Designing a minibinder against the flagellar export chaperone FliS

Target, bacterial FliS: MSAAQNMNVYLNNHYEGMTPEKLIHMLYQGALKHLGFARQGLIEKDPKKRGEHLGKVISIISELNTSINPEVNDESTQFLRGLYASMLAELPKVSITNDVKTIDITCSYLKKLNEIWENEVLNNKGKKAGVKANNSGASQPTYGNRYSSGNVIDPKSIFA

Starting minibinder: MDEREFALALVGMLLQLIYQLEKSDDEGDDEEVREAKRRLKKKAEKLIERYRERVKEEEEEEE

Modelled complex:
């Protein structure tokens, strides 16, 4: 049994619940699942299903946002906090707009964050030091990297 | 997500992980759990250092 498999079994014991890296992963997975159900509720014109599952997505993203160290304000933390804040600002509007685009953009970003987490933290694929995520930085429809390094990215631009 | 956004997101999530690991209660953990937490924290710190160095190199190349 590999060291990675032993660590996963070890970290999944039940006496304290989930370890932090597994909890964060579960939050991303849960948000993606409920976005799918909310999307389905939109297509089916079922506002109760849409609203229940969007509510769960909003709660999960709020938990992710509040789990960030409030005393760290470097550019990376500001970017992550801004992504979550933008999602929290836009998702409630779906109950009024019925806009599938907001759901799909949120899903696209959370899927990328989840893939980063799985590849770099949970599974340690041993990839090159370079960026290797599939579809990462590919034809993203959002405004995100126009002019200069080091600038704080405007979170609202991801929902154009 | 472009390479800069990827690095920002990854570093941000790793800083979040370190924070949550430092807050996690070691009470009742056996030695294998404590060692796994230490290894994960060290891995996160090394990845943060690596990706911050890459961002600096890319900025220098763009000049």
């Amino acid at each position: 049994m590999s060291a990675a498999q032993n660590m996963n079994v070890y970290l999944n014991n039940h006496y304290e619940g989930m370890t932090p890296e597994k909890l964060i992963h579960m939050l991303y997975q849960g948000a993606l699942k409920h976005l799918g159900f909310a999307r389905q509720g939109l297509i089916e014109k079922d506002p109760k299903k849409r609203g229940e599952h969007l509510g769960k997505v909003i709660s999960i993203i709020s938990e992710l946002n509040t789990s960030i160290n409030p005393e760290v304000n470097d550019e990376s933390t500001q970017f992550l906090r801004g992504l979550y804040a933008s999602m929290l600002a836009e998702l409630p509007k779906v109950s009024i707009t019925n806009d599938v685009k907001t759901i799909d953009i949120t899903c696209s970003y959370l899927k990328k964050l989840n893939e980063i987490w799985e590849n770099e933290v949970l599974n340690n694929k041993g990839k090159k030091a370079g960026v290797k995520a599939n579809n990462s930085g590919a034809s993203q429809p959002t405004y995100g990297n126009r002019y200069s390094s080091g600038n704080v990215i405007d979170p609202k631009s991801i929902f154009a | 997500m472009d390479e800069r956004e990827f690095a920002l997101a990854l570093v941000g999530m790793l800083l979040q992980l370190i924070y949550q690991l430092e807050k996690s209660d070691d009470e009742g953990d056996d030695e294998e759990v404590r060692e796994a937490k230490r290894r994960l924290k060290k891995k996160a710190e090394k990845l943060i250092e690596r990706y911050r160095e890459r961002v600096k190199e890319e900025e220098e190349e763009e000049e």

Every structure and every binding outcome described here is a computational prediction, with nothing measured by experiment.

Is the binder's p.Glu59Ser variant predicted to be an improvement or a regression in binding over the starting design? Neither; it performs on par. Position 59, late in the binder's second helix, makes no lasting contact with FliS as either glutamate or serine, which probably explains why its charge is dispensable. The starting design stays.

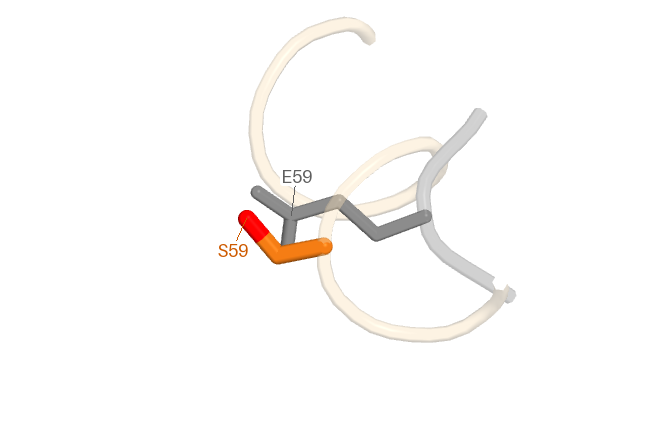
The p.Glu59Ser site, with the old binder laid onto the new pose and no target residue near enough to draw; close-ups show old side chains in gray, new ones in orange and target residues in blue. Throughout, dashed lines are the polar contacts of just the one model drawn; some don't hold up in repeat predictions, and the text doesn't count them.

If p.Glu3Leu, p.Arg4Val, p.Leu8Phe and p.Leu10Ile go into the binder's first helix, is the modelled complex more or less stable? Much less stable, with no reliable binding position found. Glu3 has no regular partner, but Arg4 forms a salt bridge with target Glu75, which valine cannot do. Binder Leu8 rests against target Glu75, Ser76 and Phe79, and binder Leu10 against target Ile116 and Glu120. The missing charge or the altered side-chain shapes could be responsible, and the set is discarded.

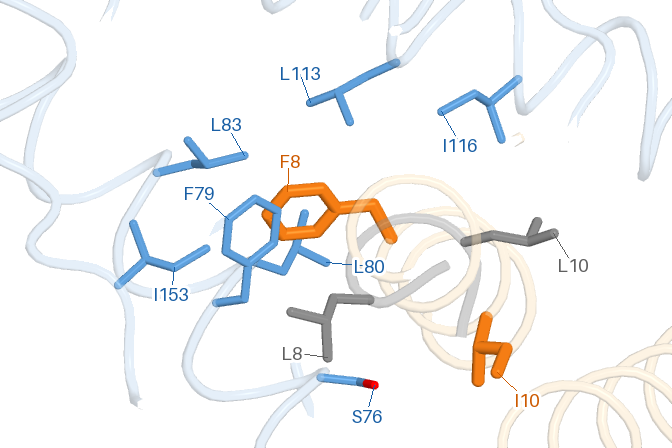
p.Leu8Phe and p.Leu10Ile laid onto the earlier pose, with target Ser76, Phe79, Leu80, Leu113 and Ile116 among the residues drawn.

Should the variant with p.Phe6Ala, p.Leu17His, p.Tyr19Ser and p.Asp25Glu be considered a downgrade in predicted binding? Yes, a large one, and it has no dependable docked structure. In the starting design, binder Phe6 lies against target Ile116, Leu17 against target Pro20, Glu21 and Trp117, and Tyr19 along target Ser67 to Pro70. The loop residue Asp25 has no stable contact. Removing aromatic rings while making Leu17 polar plausibly costs the first helix much of its packing, though the effects cannot be separated. None is kept.

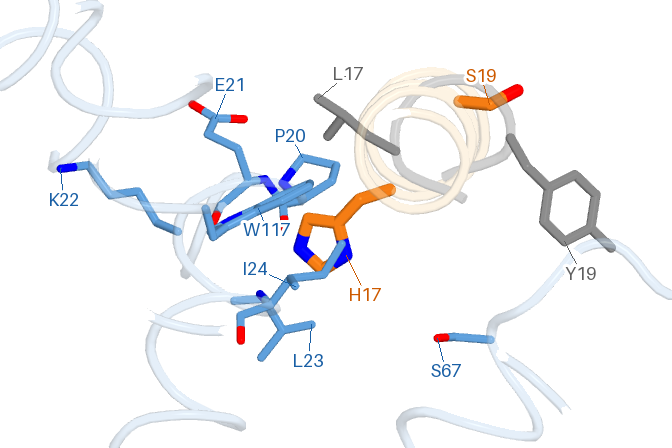
p.Leu17His and p.Tyr19Ser laid onto the earlier pose, with target Pro20, Glu21, Ile24, Ser67 and Trp117 among the residues drawn.

What is the net effect on predicted binding of p.Gly28Ala? Essentially none. The binder shifts on the target, but this position in the loop between its helices engages FliS neither before nor after. The loop appears to tolerate a methyl group without benefiting, so glycine stays.

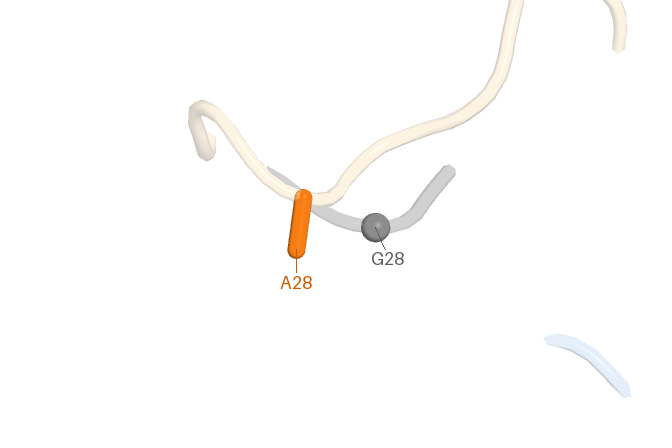
The p.Gly28Ala site, with no target residue close enough to show.

Is the variant with p.Leu14Glu and p.Gln20Glu an improvement or a regression in computed binding? A large regression, with no convincing placement on FliS. Binder Leu14 only grazes target Trp117 and Val121, but these are nonpolar neighbours ill suited to a charge. Binder Gln20 packs against target Pro20 and Ser67 and hydrogen-bonds to the Ser67 backbone. Glutamate has a similar shape but lacks the amide's hydrogen-bond donor. Either mutation could do the damage, and both are dropped.

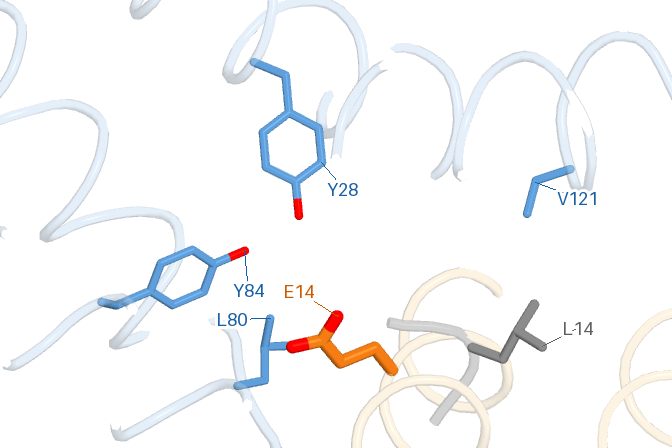
p.Leu14Glu laid onto the earlier pose, with target Tyr28, Leu80, Tyr84 and Val121.

With p.Glu62Asp in the binder, is the predicted complex more or less stable? About equally stable. Neither acid holds a contact from this spot in the binder's tail. As the binder repositions, its Phe6 gains target Lys112 and its Leu14 settles against target Trp117, while its Met1 loses target Lys112 and its Met13 loses target Ile116. These exchanges seem to balance, and the mutation is not adopted.

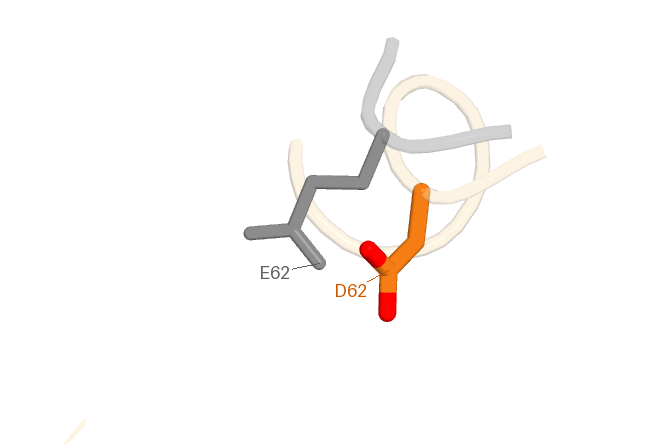
The p.Glu62Asp site, with the old binder laid onto the new pose and no target residue within drawing range.

Does p.Met1Gln count as a downgrade in predicted binding? Yes, a severe one, leaving the binder without a well-defined position. Binder Met1 packs against target Tyr109 and Lys112. Glutamine is similar in length but polar, and may sit less well against an aromatic ring and a lysine's hydrocarbon stem. These contacts hardly explain so large an effect from a terminal residue, especially as the previous trial loses the Lys112 contact at no cost. Methionine stays.

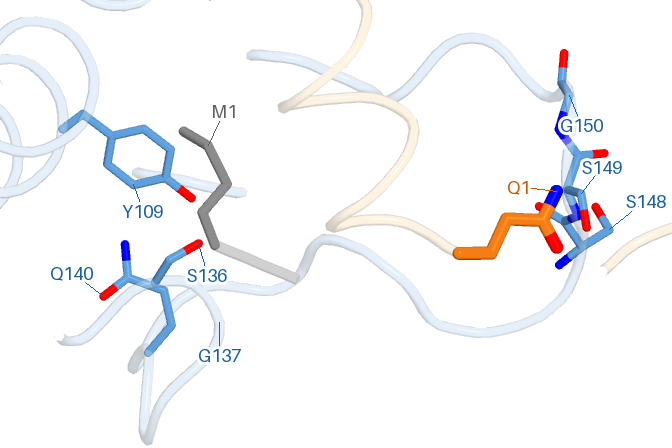
p.Met1Gln laid onto the earlier pose, with target Tyr109, Gln140 and Ser148 among the residues drawn.

What do p.Leu14Val, p.Asp25Lys, p.Asp30Gln and p.Arg54Asn together do to modelled binding? They bring a large net loss, and no trustworthy complex emerges. Only binder Leu14 touches the target at all consistently, lightly meeting Trp117 and Val121. Valine is shorter and less favorable in a helix, while the other mutations change charges in the binder's loop and second helix. The contacts do not identify a cause, and the starting design stands.

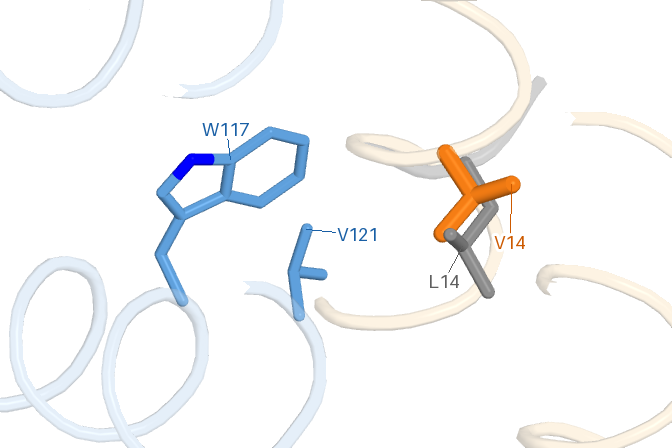
p.Leu14Val with target Trp117 and Val121.

Is the variant with p.Val11Ser, p.Leu47Ala, p.Arg50Tyr and p.Glu59Leu predicted to be an improvement or a regression? Neither; it comes out about level. Binder Val11 packs against target Ser76, which the smaller serine only brushes. Alanine at binder position 47 gives up a faint contact with target Glu120, and positions 50 and 59 remain unengaged. In the shifted complex, binder Leu15 reaches target Thr77, while binder Lys43 loses its hydrogen bond to the backbone of target Val121. These positions appear forgiving, but the set is not carried forward.

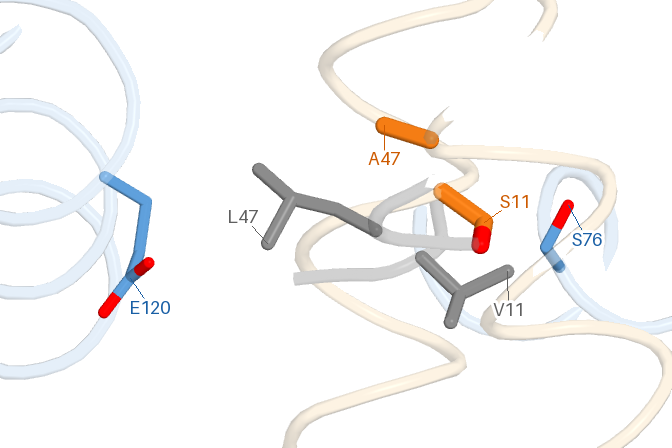
p.Val11Ser and p.Leu47Ala with target Ser76 and Glu120.

If p.Gly12Ala and p.Lys23Leu go into the binder, is the computed complex more or less stable? More stable. Binder Gly12 merely skims target Ser76, Thr77 and Leu80, whereas alanine packs against Ser76 and Leu80. Its methyl group may fill a small gap, and alanine also favors a helix more than glycine does. Position 23 has no persistent contact in either form, although its contribution cannot be excluded. The binder shifts, bringing its Phe6 onto target Lys112 and its Leu47 onto target Glu120, and taking its Met13 off target Ile116. With both mutations, this becomes the best design so far.

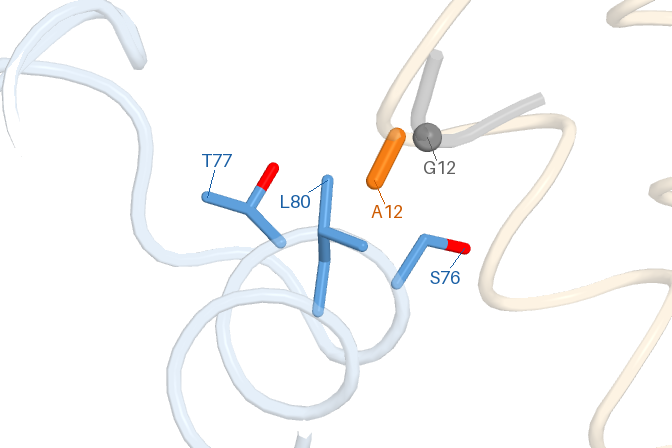
p.Gly12Ala with target Ser76, Thr77 and Leu80.

Should p.Ala9Val be considered a predicted downgrade from the best design so far? No, it is a large upgrade. Binder Ala9 reaches only target Phe79, while valine also meets target Leu113 and Ile116. The branched side chain probably fills a hydrophobic hollow between target helices that alanine leaves partly empty. In the adjusted complex, binder Met13 regains target Ile116, and binder Phe6 trades target Lys112 for Glu120. Binder Leu47 leaves target Glu120, and binder Lys43 loses a hydrogen bond to that residue's backbone. Val9 joins Ala12 and Leu23 in the best design so far.

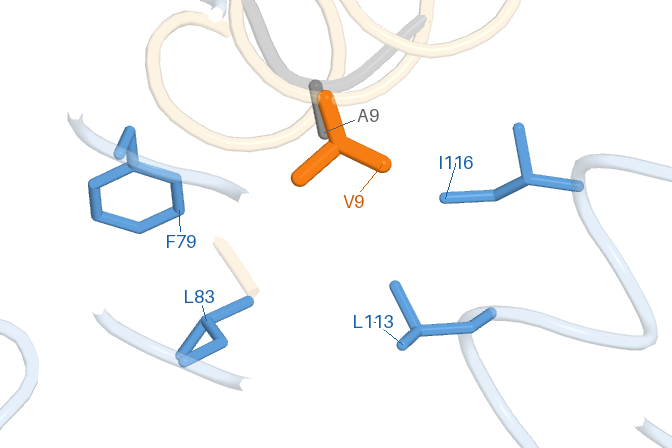
p.Ala9Val with target Phe79, Leu83, Leu113 and Ile116, the old binder laid onto the new pose.

What is the net effect on predicted binding of adding p.Met1Gln, p.Leu8Ala, p.Ala12Ser and p.Gln20Arg? A large net loss, with no reliable bound arrangement. Binder Met1 now rests on target Lys112, and glutamine there has already fared badly alone. Alanine shortens the side chain with which binder Leu8 covers target Glu75, Ser76 and Phe79, and Ser12 would bring a hydroxyl near target Leu80. Arginine may be too long to reproduce the bond from binder Gln20 to the backbone of target Ser67. Any of these could contribute, and none is retained.

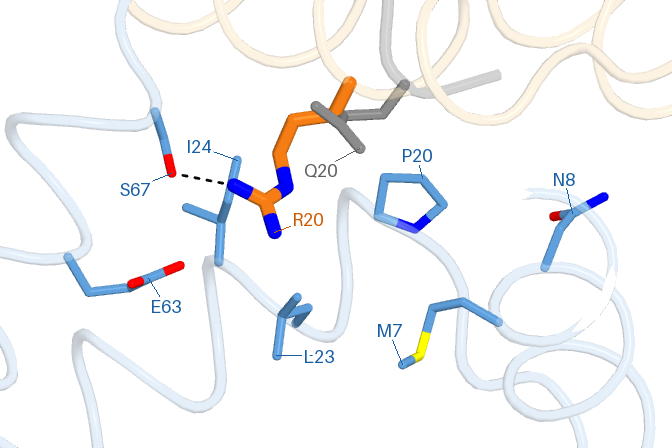
p.Gln20Arg with target Pro20, Ile24, Glu63 and Ser67 among the residues drawn.

Is the variant with p.Leu14Tyr, p.Gln16Asn, p.Leu17Phe and p.Leu23Arg an improvement or a regression in modelled binding? A steep regression, and its position on FliS is uncertain. Binder Gln16 packs against target Ile24 and Ile68 and hydrogen-bonds to target Ser67 and the Leu64 backbone, partners that the shorter asparagine may not reach. Aromatic rings could crowd the places where binder Leu14 brushes target Val121 and binder Leu17 meets target Glu21. Binder Leu23 only grazes target Asn8. No single mutation can be blamed, and all are dropped.

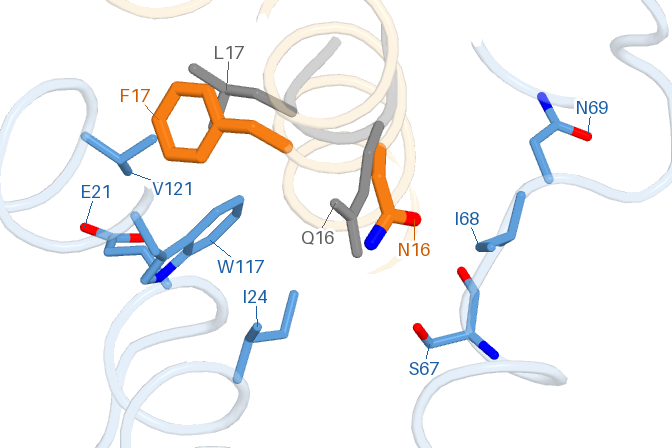
p.Gln16Asn and p.Leu17Phe with target Glu21, Ile24, Ser67, Ile68, Asn69, Trp117 and Val121.

If p.Leu14His alone goes into the best design so far, is the predicted complex more or less stable? Far less stable, with no credible docking. The slight contact between binder Leu14 and target Val121 does little to explain this. Yet variants with glutamate, valine or tyrosine here also fare badly, albeit alongside other mutations. Leucine's particular mix of shape, nonpolar character and helix preference may matter, perhaps for the binder's own fold. Leucine stays.

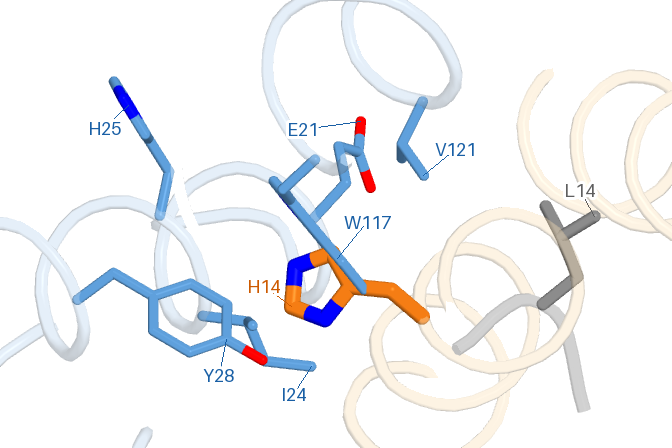
p.Leu14His laid onto the earlier pose, with target Glu21, Ile24, His25, Tyr28, Trp117 and Val121.

Is the variant with p.Val9Ala, p.Ala12Gly, p.Gln20Leu and p.Arg52Lys a downgrade in computed binding? Yes, a large one. Binder Ala9 keeps target Phe79 but loses Leu113 and Ile116, and binder Gly12 only skims target Ser76 and Leu80. Binder Leu20 adds target Ile24 to its packing against Pro20 and Ser67, but cannot make glutamine's hydrogen bond. Lysine at binder position 52 preserves the salt bridge to target Asp74.

The binder also shifts, its Met13, Gln16 and Leu17 gaining target Leu80, Ser67 and Ile24 respectively, and its Lys43 losing a hydrogen bond to target Asn123. Given the earlier effect of valine alone, reversing position 9 is a likely contributor to the decline. The set is discarded.

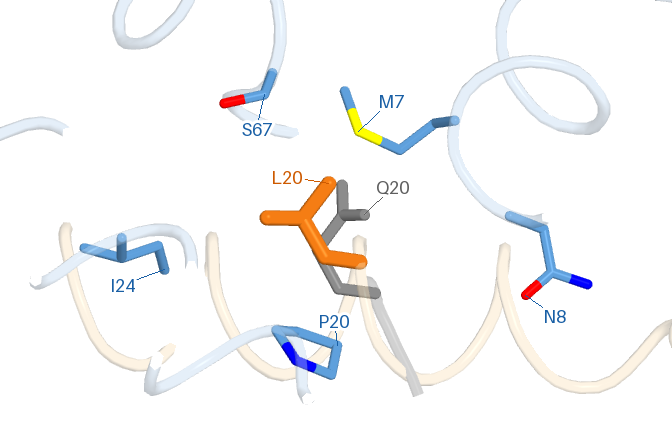
p.Gln20Leu with target Met7, Asn8, Pro20, Ile24 and Ser67.

What is the net effect on predicted binding of p.Asp2Thr, p.Leu10Val, p.Leu40Ser and p.Arg52Lys? A net gain. Binder Ser40, on the second helix, hydrogen-bonds to target Glu21 where leucine simply packed, and a hydroxyl plausibly suits that carboxylate better. Binder Thr2 lightly touches target Arg146, where aspartate had no regular contact. Binder Val10 keeps target Glu120 but loses Ile116, and this time binder Lys52 does not hold the salt bridge to target Asp74.

Elsewhere, binder Tyr51 gains a hydrogen bond to target Glu120, while binder Leu8 loses target Phe79 and binder Lys43 loses its bond to target Asn123. The new hydrogen bonds may outweigh the losses, but the credit belongs to the set, and all four mutations are kept.

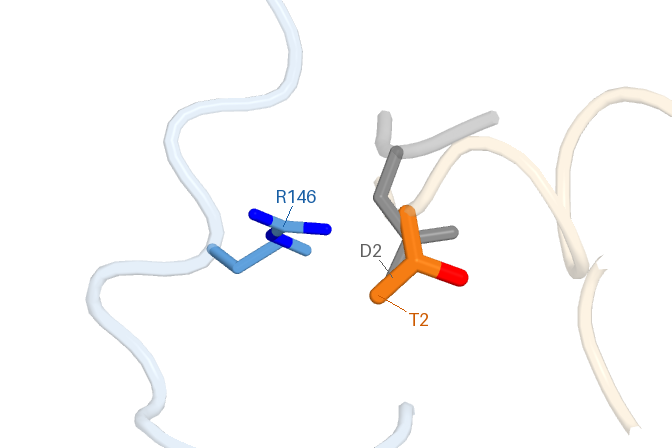
p.Asp2Thr with target Arg146, the old binder laid onto the new pose.

This design is the best overall, with a confidently modelled interface and far better predicted binding than the start. It carries p.Asp2Thr, p.Ala9Val, p.Leu10Val, p.Gly12Ala, p.Lys23Leu, p.Leu40Ser and p.Arg52Lys.

Final minibinder: MTEREFALVVVAMLLQLIYQLELSDDEGDDEEVREAKRRSKKKAEKLIERYKERVKEEEEEEE

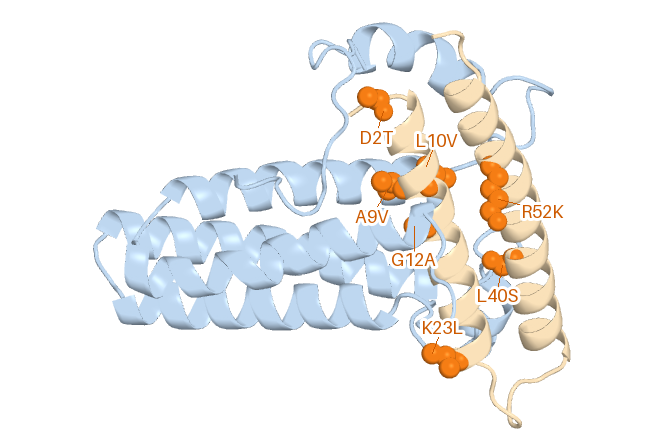
The whole final complex, with FliS in pale blue, the binder in pale orange and the side chains that differ from the start as orange spheres.

Against FliS, the predictions favor a first helix with a closely fitted nonpolar face. The clearest preference is for valine over alanine at binder position 9, against target Phe79 and Ile116. Alanine at position 12, beside target Ser76 and Leu80, has support as part of a pair. Around them, binder Phe6 covers target Ile116, Leu8 meets target Glu75 and Ser76, and Met13 lies against target Tyr28, Leu113, Ile116 and Trp117. Further along, binder Leu17 and Leu21 meet target Pro20, and the ring of binder Tyr19 follows target Ser67 to Pro70.

The favored polar contacts come from binder Gln16 and Gln20, whose amides bond to target Ser67 and the nearby backbone, and from binder Arg4, which pairs with target Glu75. On the second helix, the hydroxyls of Ser40 and Tyr51 serve target Glu21 and Glu120. None of these is tested in isolation.

The predictions argue against glutamine at binder position 1 and histidine at position 14, each harmful alone. On the weaker evidence of combined mutations, they also discourage other replacements of Leu14, changes to Gln16 or Gln20, and shrinking Phe6 or Tyr19. The mutations tried at binder positions 28, 59 and 62, which do not engage FliS, make little predicted difference.